The site on this Sphingomonadaceae 3-phospho-D-glycerate guanylyltransferase posed a mixed chemical problem. A helix bearing acidic side chains lay beside strands bearing a tryptophan and several leucines, so a nanobody had to cover greasy surface without stripping water from charges it could not partner.

The target sequence: MRCWIVIPVKAPQLCKTRLSPVLGEDERQKLVATMLRQTVSAAQAVAGREQVLLLGPSRHGLAEDIPLLTDPGRGLNVALISARDAAIGEGVDRLLILSADLPLIEPDDVTALLNLPRDGIAVAPDHAGTGTNALLLPLPGAAEFRFHYGEGSFAAHEAEAERLGLPFRSVQRPGLELDIDRPEELALWRRG

The starting nanobody: EVQLVESGGGLVKPGGSLRLSCAASGFKSNRGIMAWFRQAPGKEREFVSKIMSPGEIEYADSVKGRFTISRDNAKNSLYLQMNSLRAEDTAVYYCARERYNPNGEYYIWGQGTLVTVSS

Structure prediction before any mutation:
């Protein structure tokens, strides 16, 4: 079985602007780099180094041997189509899209996702229960899955699973729920 | 064994049309990314178009609006419909399958088919 774990990244200067009231630009970039390194490390501990890929414009200072999938520059949902089709073309059987904003992520969280039944789609929602912090797709079964990252993505991705006739599962784990986007989430992470 | 065989090239007058075909074997052409590239005399090979699922398509700016890429799953084939041809479209056209390794994208190429646009 081959799995790819794809971690989307943005240009560093465009990250976490909602934290600007409490963090300067250098601090925001360091936070993003730290969370990205933690997420990559957790994923690599489970899936192996060549099966963890970045999707975006750069490796954000990570090792040059980490595979980088080219972002076509037409938004996250289009970039994910490119990544999914690349995975299918390489014979990959499962695709995990994993947010880099998860400061509590551990290898066991990635293991829990990959131990789910192979016949369906799984989503780990954000803390509010409305977004998508992880998305697991069976390949090639999800070749026609439409990505709806943005507001309300959890419900939209559930609807896509239904449209394709694929089983849908929700995963709730502390390491997958907390994403850092606003000052209150940052404060909670720093205290704990 | 993966093979790509192009056909449909030829001589055509400016403003004319041609349809290129690429027969794929050894893989399913709708499983992954397929592309057309071209190489004019004395120039580097350049991107023309690629097709992804569930119908996401990219074109080079120079051909947008004139060329249309498509796939036929039943025939395991890739096509390039070329309309409003210009002299600068003269090139050997290559069908390609996009692949990946840690160093990035690379391609498996067909042998090419020559398109000559001349008055």
């Amino acid at each position: 079985m081959r799995c790819w774990i794809v971690i989307p990244v943005k240009a560093p200067q465009l990250c976490k602007t909602r934290l600007s009231p409490v963090l300067g630009e250098d601090e925001r970039q360091k936070l993003v780099a730290t969370m990205l390194r933690q997420t990559v490390s957790a994923a690599q501990a489970v899936a192996g180094r060549e099966q963890v890929l970045l999707l975006g414009p750069s490796r954000h200072g990570l090792a040059e041997d980490i595979p980088l999938l080219t972002d076509p520059g037409r938004g996250l949902n289009v970039a994910l189509i490119s990544a999914r089709d690349a995975a299918i073309g390489e014979g990959v059987d499962r695709l995990l899209i994993l947010s880099a904003d998860l400061p509590l992520i551990e290898p066991d969280d990635v293991t829990a996702l990959l131990n789910l039944p192979r016949d369906g789609i799984a989503v780990a929602p954000d803390h509010a229960g409305t977004g998508t912090n992880a998305l697991l797709l069976p390949l090639p079964g999800a070749a026609e899955f439409r990505f709806h990252y943005g507001e309300g993505s959890f419900a939209a991705h559930e609807a896509e699973a239904e449209r394709l006739g694929l089983p849908f599962r929700s995963v709730q784990r502390p390491g997958l729920e907390l994403d850092i986007d606003r000052p209150e989430e940052l404060a909670l992470w720093r205290r704990g | 064994e993966v093979q790509l065989v192009e056909s449909g090239g030829g001589l055509v007058k400016p403003g004319g049309s041609l349809r290129l075909s690429c027969a794929a074997s050894g893989f399913k052409s709708n499983r992954g990314i397929m592309a057309w590239f071209r190489q004019a005399p004395g120039k580097e090979r350049e991107f023309v178009s690629k097709i992804m699922s569930p119908g996401e398509i990219e074109y080079a700016d120079s051909v947008k609006g004139r060329f249309t890429i498509s796939r036929d799953n039943a025939k395991n084939s890739l096509y390039l419909q070329m309309n409003s041809l210009r002299a600068e479209d003269t090139a050997v056209y290559y069908c390609a399958r996009e692949r990946y390794n840690p160093n990035g994208e690379y391609y498996i190429w067909g042998q090419g088919t020559l398109v000559t646009v001349s008055s």

All structures and outcomes here were computed rather than measured, with each predicted complex judged at its interface. Numbering is sequential along each chain, not by an antibody scheme.

The first design, E58M/R99Y, was predicted to hurt binding severely. In CDR3, R99 had formed a salt bridge with the target's E90, while E58 in CDR2 only grazed the target. No reliable pose emerged. Losing the charge pair was a plausible cause, though the two edits were not separated.

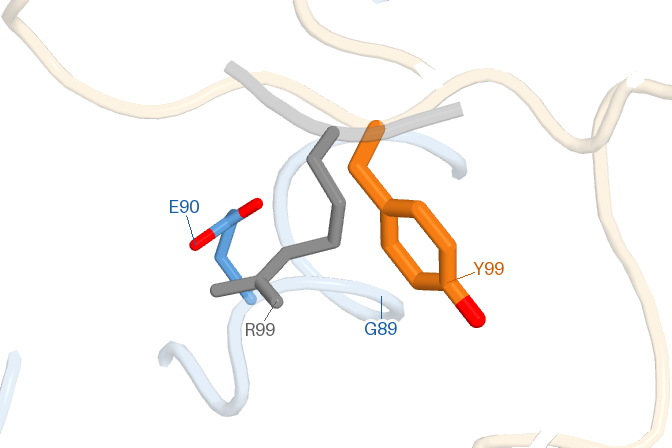
R99Y near the target's G89 and E90, with the old side chain gray, the new one orange and target residues blue. In every panel, a dashed line is a polar contact in that particular model; the text goes by what most predictions agree on, which may be fewer bonds.

Carrying M52Y, the modelled complex appeared far less stable than the running best, still the starting design. This CDR2 methionine had rested against S82 and D85 of the target helix. The variant could not be placed with confidence, leaving no new contacts to explain the result.

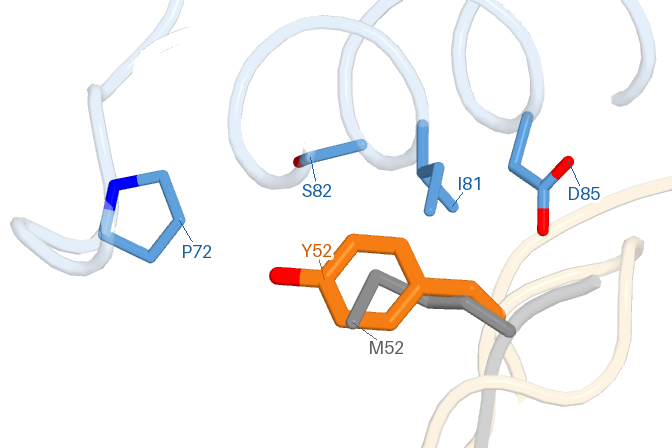
M52Y laid onto the earlier design's pose, near the target's P72, I81, S82 and D85.

With E56D/R97T, predicted binding deteriorated sharply and the pose became uncertain. E56 in CDR2 had paired with the target's R74 and lain against its V78 and I81, while R97 in CDR3 had hydrogen-bonded to the target backbone at G89. Both replacements were shorter and may have failed to reach.

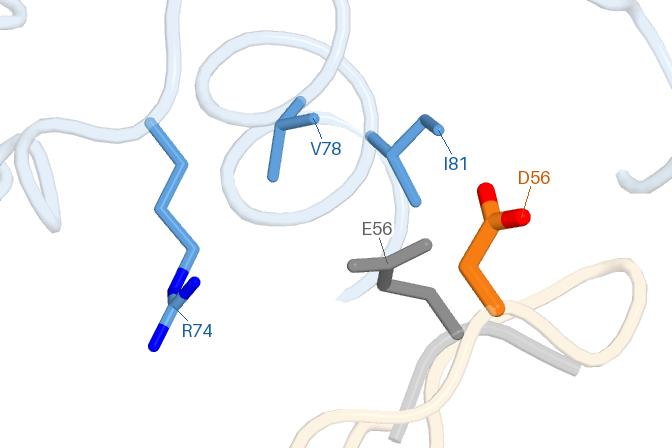
E56D near the target's R74, V78 and I81.

The I33V/P54G change was predicted to help binding, and it became the running best. In CDR1, valine kept isoleucine's packing against the target's D85. In CDR2, glycine, like proline, only brushed the target's R84 and E144, now along with A143. Nearby, the binder's E56 switched its salt bridge from the target's R74 to R84, while the binder's M52 left target S82 and its S53 lost a backbone hydrogen bond to target R84. Removing proline's constraint may have let the loop resettle, but neither edit was tested alone.

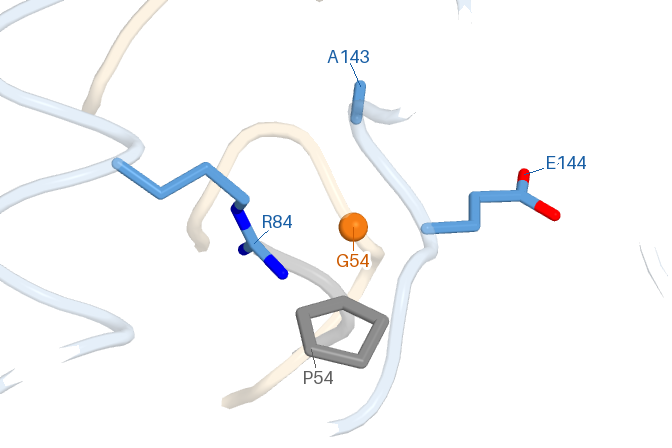
P54G near the target's R84, A143 and E144.

Carrying V33I/Y100L/P102L, the computed complex appeared far less stable than the running best, with no dependable pose. Y100 in CDR3 had nestled among the target's W4, L53, L68, L69 and E90, hydrogen-bonding to the L68 backbone and, through its own backbone, to E90. The binder's P102 had leaned on target P67. Leucine at 100 lacked both ring and hydroxyl, a likely cost, although the other edits could have contributed.

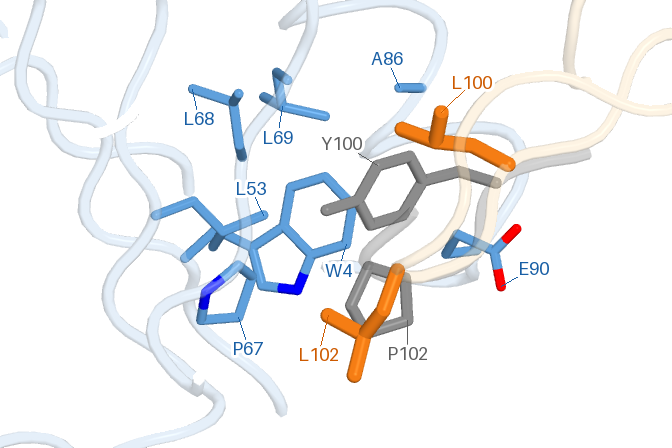
Y100L and P102L among the target's W4, L53, P67, L68, L69 and E90.

With Y100S/G104Y, predicted binding again fell steeply, and the binder found no convincing position. Serine kept a hydroxyl but was presumably too small to fill the tyrosine's place. The binder's G104 had only skimmed the target's L68, and a ring there may have crowded the loop.

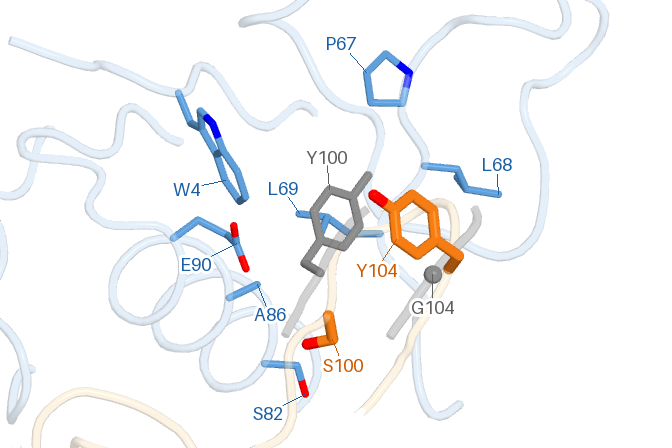
Y100S and G104Y laid onto the earlier design's pose, near the target's W4, P67, L68, L69 and E90.

The M52Y change, now made on top of I33V/P54G, was predicted to help binding and was carried forward. Tyrosine kept the packing against the target's D85 and added its I81, although the binder's R31 lost touch with target P140. The same edit had fared very poorly in the starting design, so the intervening pair may have made room for the ring.

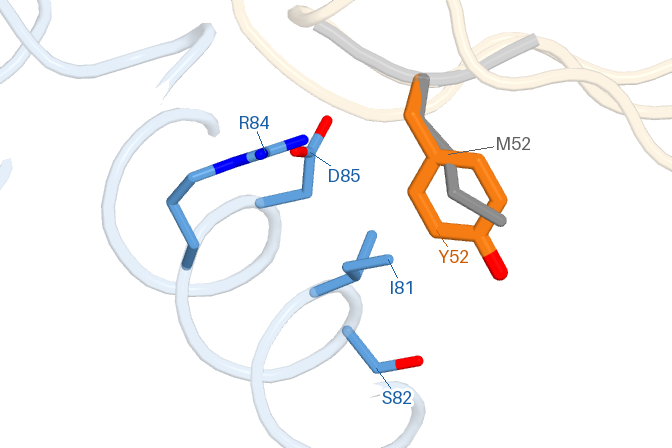
M52Y near the target's I81, S82, R84 and D85.

Carrying P102Y, the modelled complex appeared far less stable than the running best. This CDR3 proline had lightly touched the target's R59, P67 and L68, and tyrosine brushed only P67. Such faint contacts hardly explained so large a drop. Perhaps proline's rigidity held the loop in shape.

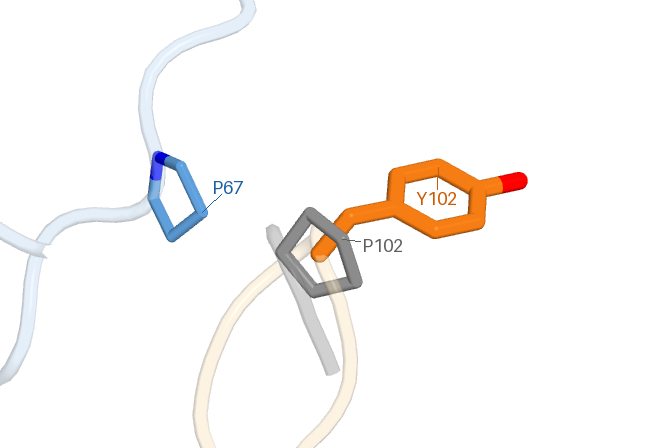
P102Y beside the target's P67.

With R31Y/I57T/E105L, predicted binding improved, and all three edits entered the running best. In CDR1, Y31 lay against the target's P140, whereas arginine had lain against its I88. In CDR3, L105 traded glutamate's hydrogen bonds to target T70 for packing against L69, a natural hydrophobic partner. Position 57 in CDR2 made no lasting contact either way. The binder's S29 gained a hydrogen bond to the target backbone at I88, and its K28 settled against target E90, albeit near the like charge of target R2. Meanwhile, Y52 and E56 in CDR2 gave up packing on the helix. No single edit could be credited.

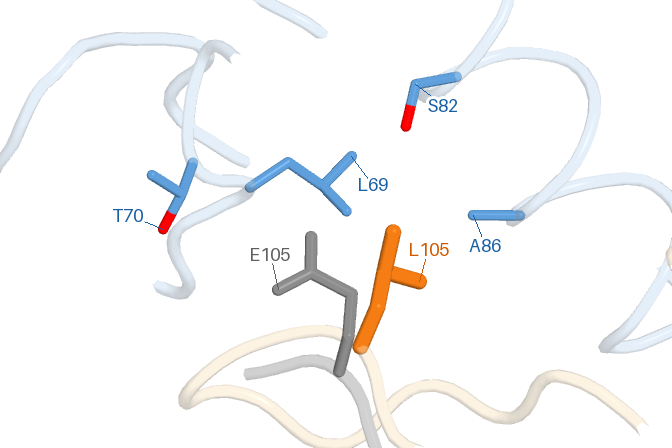
E105L near the target's L69, T70, S82 and A86.

The S29F change was predicted to hurt binding badly and left no trustworthy pose. This CDR1 serine had hydrogen-bonded to the target's I88 backbone and sat against its G89. Phenylalanine could not make that bond and was probably too bulky for so close an approach.

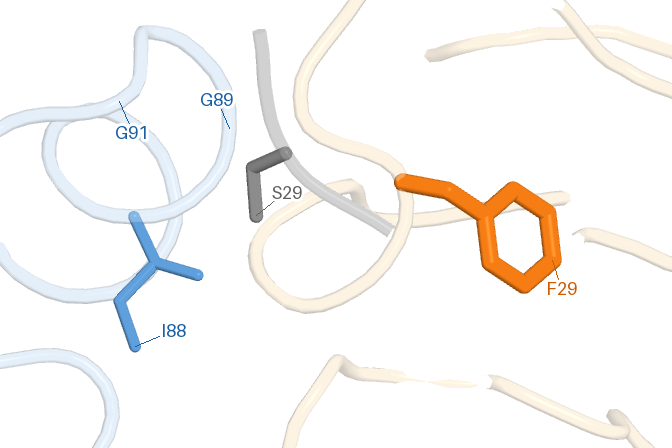
S29F laid onto the earlier design's pose, near the target's I88, G89 and G91.

Carrying R97I, the computed complex appeared less stable than the running best. Arginine had reached from CDR3 to pack against the target's G89 and hydrogen-bond to its backbone, whereas isoleucine made no persistent contact. The binder's K28 and S29 lost contacts too, and renewed packing by its Y52 did not compensate.

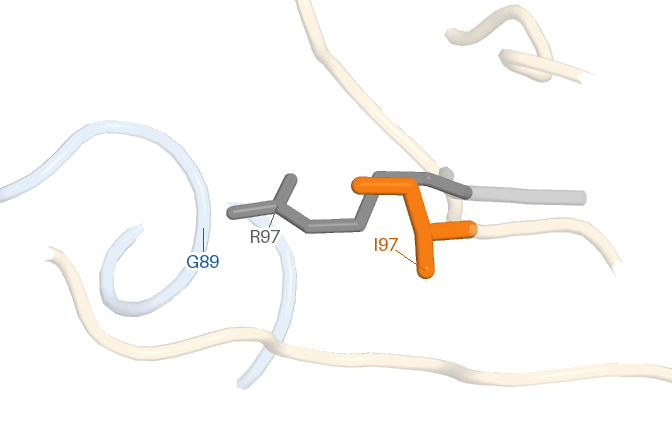
R97I near the target's G89.

With Y31L, predicted binding deteriorated greatly. The CDR1 side chain moved from the target's P140 to its I88, and in CDR3, Y100 and P102 lost hydrogen bonds to target L68 and R59. Aromatic rings pack well against proline, and that pairing may have helped seat the whole binder.

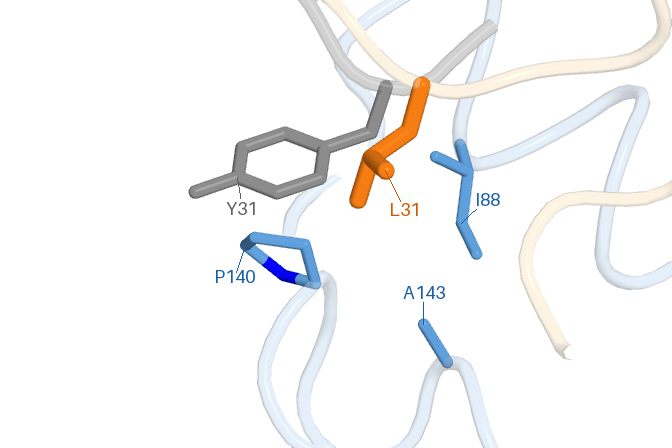
Y31L near the target's I88, P140 and A143.

The R97T change was predicted to hurt binding severely. Threonine lost the hold on the target's G89, the pose shifted, and the binder's K28 and S29 again lost contacts. Since short side chains, polar and nonpolar alike, fared worse here, arginine's reach to the backbone seemed to matter.

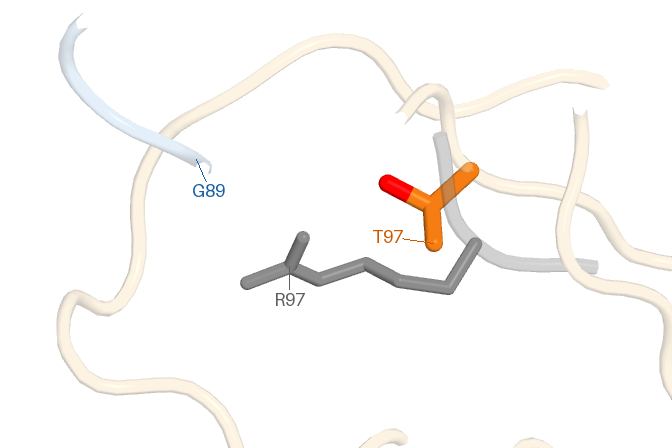
R97T near the target's G89.

Carrying K28N/G54R, the modelled complex appeared far less stable than the running best and had no well-defined pose. Asparagine removed a positive charge near the target's R2, but replaced a lysine that had packed against its E90. Arginine added bulk and restricted the CDR2 backbone where glycine had skirted the target's A143 and E144. Either edit could have been responsible.

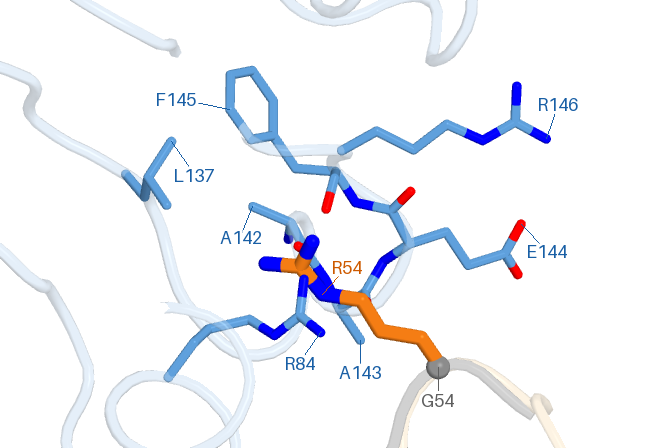
G54R laid onto the earlier design's pose, near the target's R84, A143, E144 and R146.

With V33W, predicted binding dropped steeply, and the binder could not be reliably placed. Valine and isoleucine at this CDR1 position had both fitted against the target's D85, so the indole was probably too large.

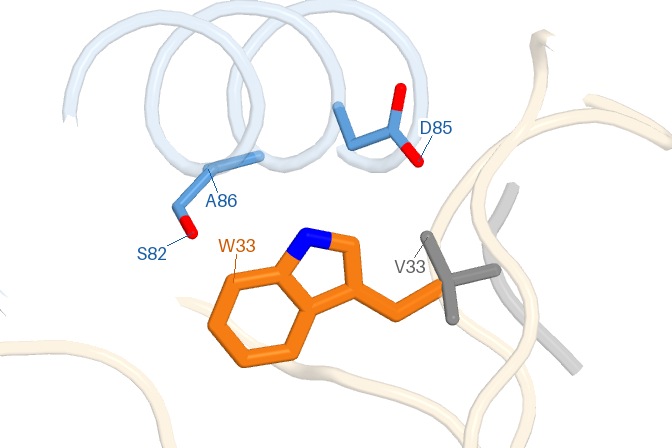
V33W near the target's S82, D85 and A86.

The S29L change was predicted to hurt binding greatly. Leucine made no stable contact where serine had engaged the target's I88 and G89, and the binder's K28 came away from target E90. Together with S29F, this suggested a need for a small hydrogen-bonding side chain.

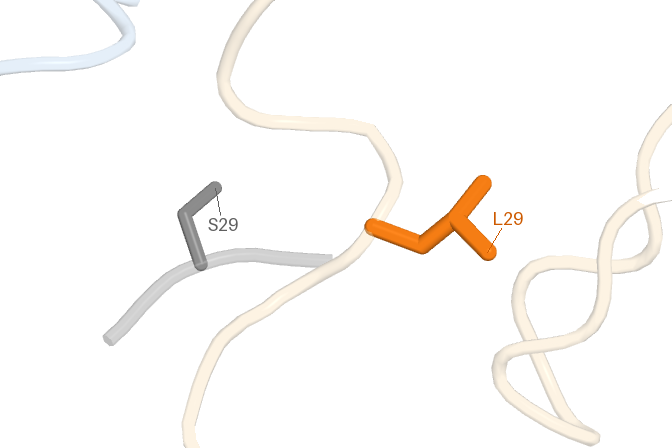
S29L, with the old binder laid onto the new pose.

Carrying N30G/V33A/R99G, the computed complex appeared far less stable than the running best, and the pose shifted. Glycine at 99 lost the salt bridge to the target's E90, alanine scarcely reached its D85, and binder position 30 remained without steady contact. The binder's Y31 and Y52 found new packing, but its K28 and S29 lost contacts. The individual costs could not be separated.

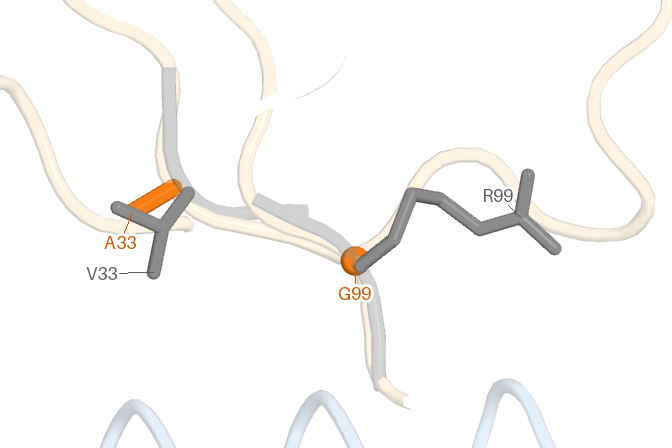
V33A and R99G, with the old binder laid onto the new pose.

The best design overall carried R31Y/I33V/M52Y/P54G/I57T/E105L. Its interface was modelled with confidence, and it was predicted to bind far better than the start.

Its sequence: EVQLVESGGGLVKPGGSLRLSCAASGFKSNYGVMAWFRQAPGKEREFVSKIYSGGETEYADSVKGRFTISRDNAKNSLYLQMNSLRAEDTAVYYCARERYNPNGLYYIWGQGTLVTVSS

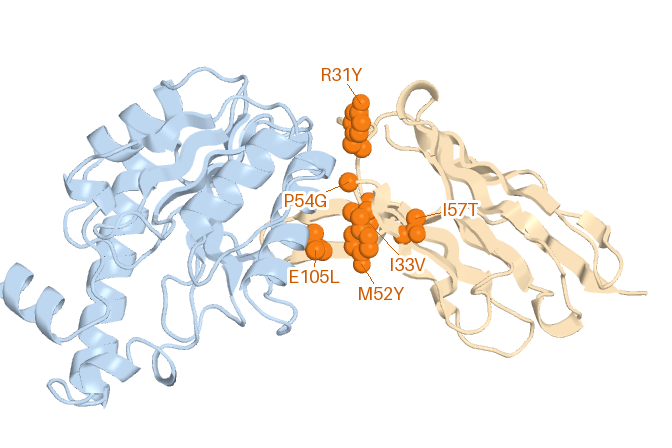
The whole final complex, with the target pale blue, the binder pale orange and side chains that differ from the start as orange spheres.

The predictions favored a binder that gripped the end of the target helix with polar groups while covering the adjacent hydrophobic strands. At the helix, that meant a small serine at 29 and a long arginine at 97 for the target's I88 and G89 backbone, a compact valine at 33 and a hydrogen-bonding serine at 53 for its D85, and an arginine at 99 for its E90. Across the strands, it meant a tyrosine at 100 against the target's W4, L53 and L69, supported by proline at 102 and leucine at 105. A tyrosine at 31 suited the target's P140. Of these binder positions, 53 was never varied, and 99, 100 and 105 changed only alongside others, so their roles were less certain.

The predictions disfavored bulky side chains at 29 or 33, short ones at 97, leucine at 31 and tyrosine at 102. They favored tyrosine at 52 only once V33 and G54 were in place, and none of the variants that restored its packing at the expense of CDR1 and CDR3 contacts came out ahead.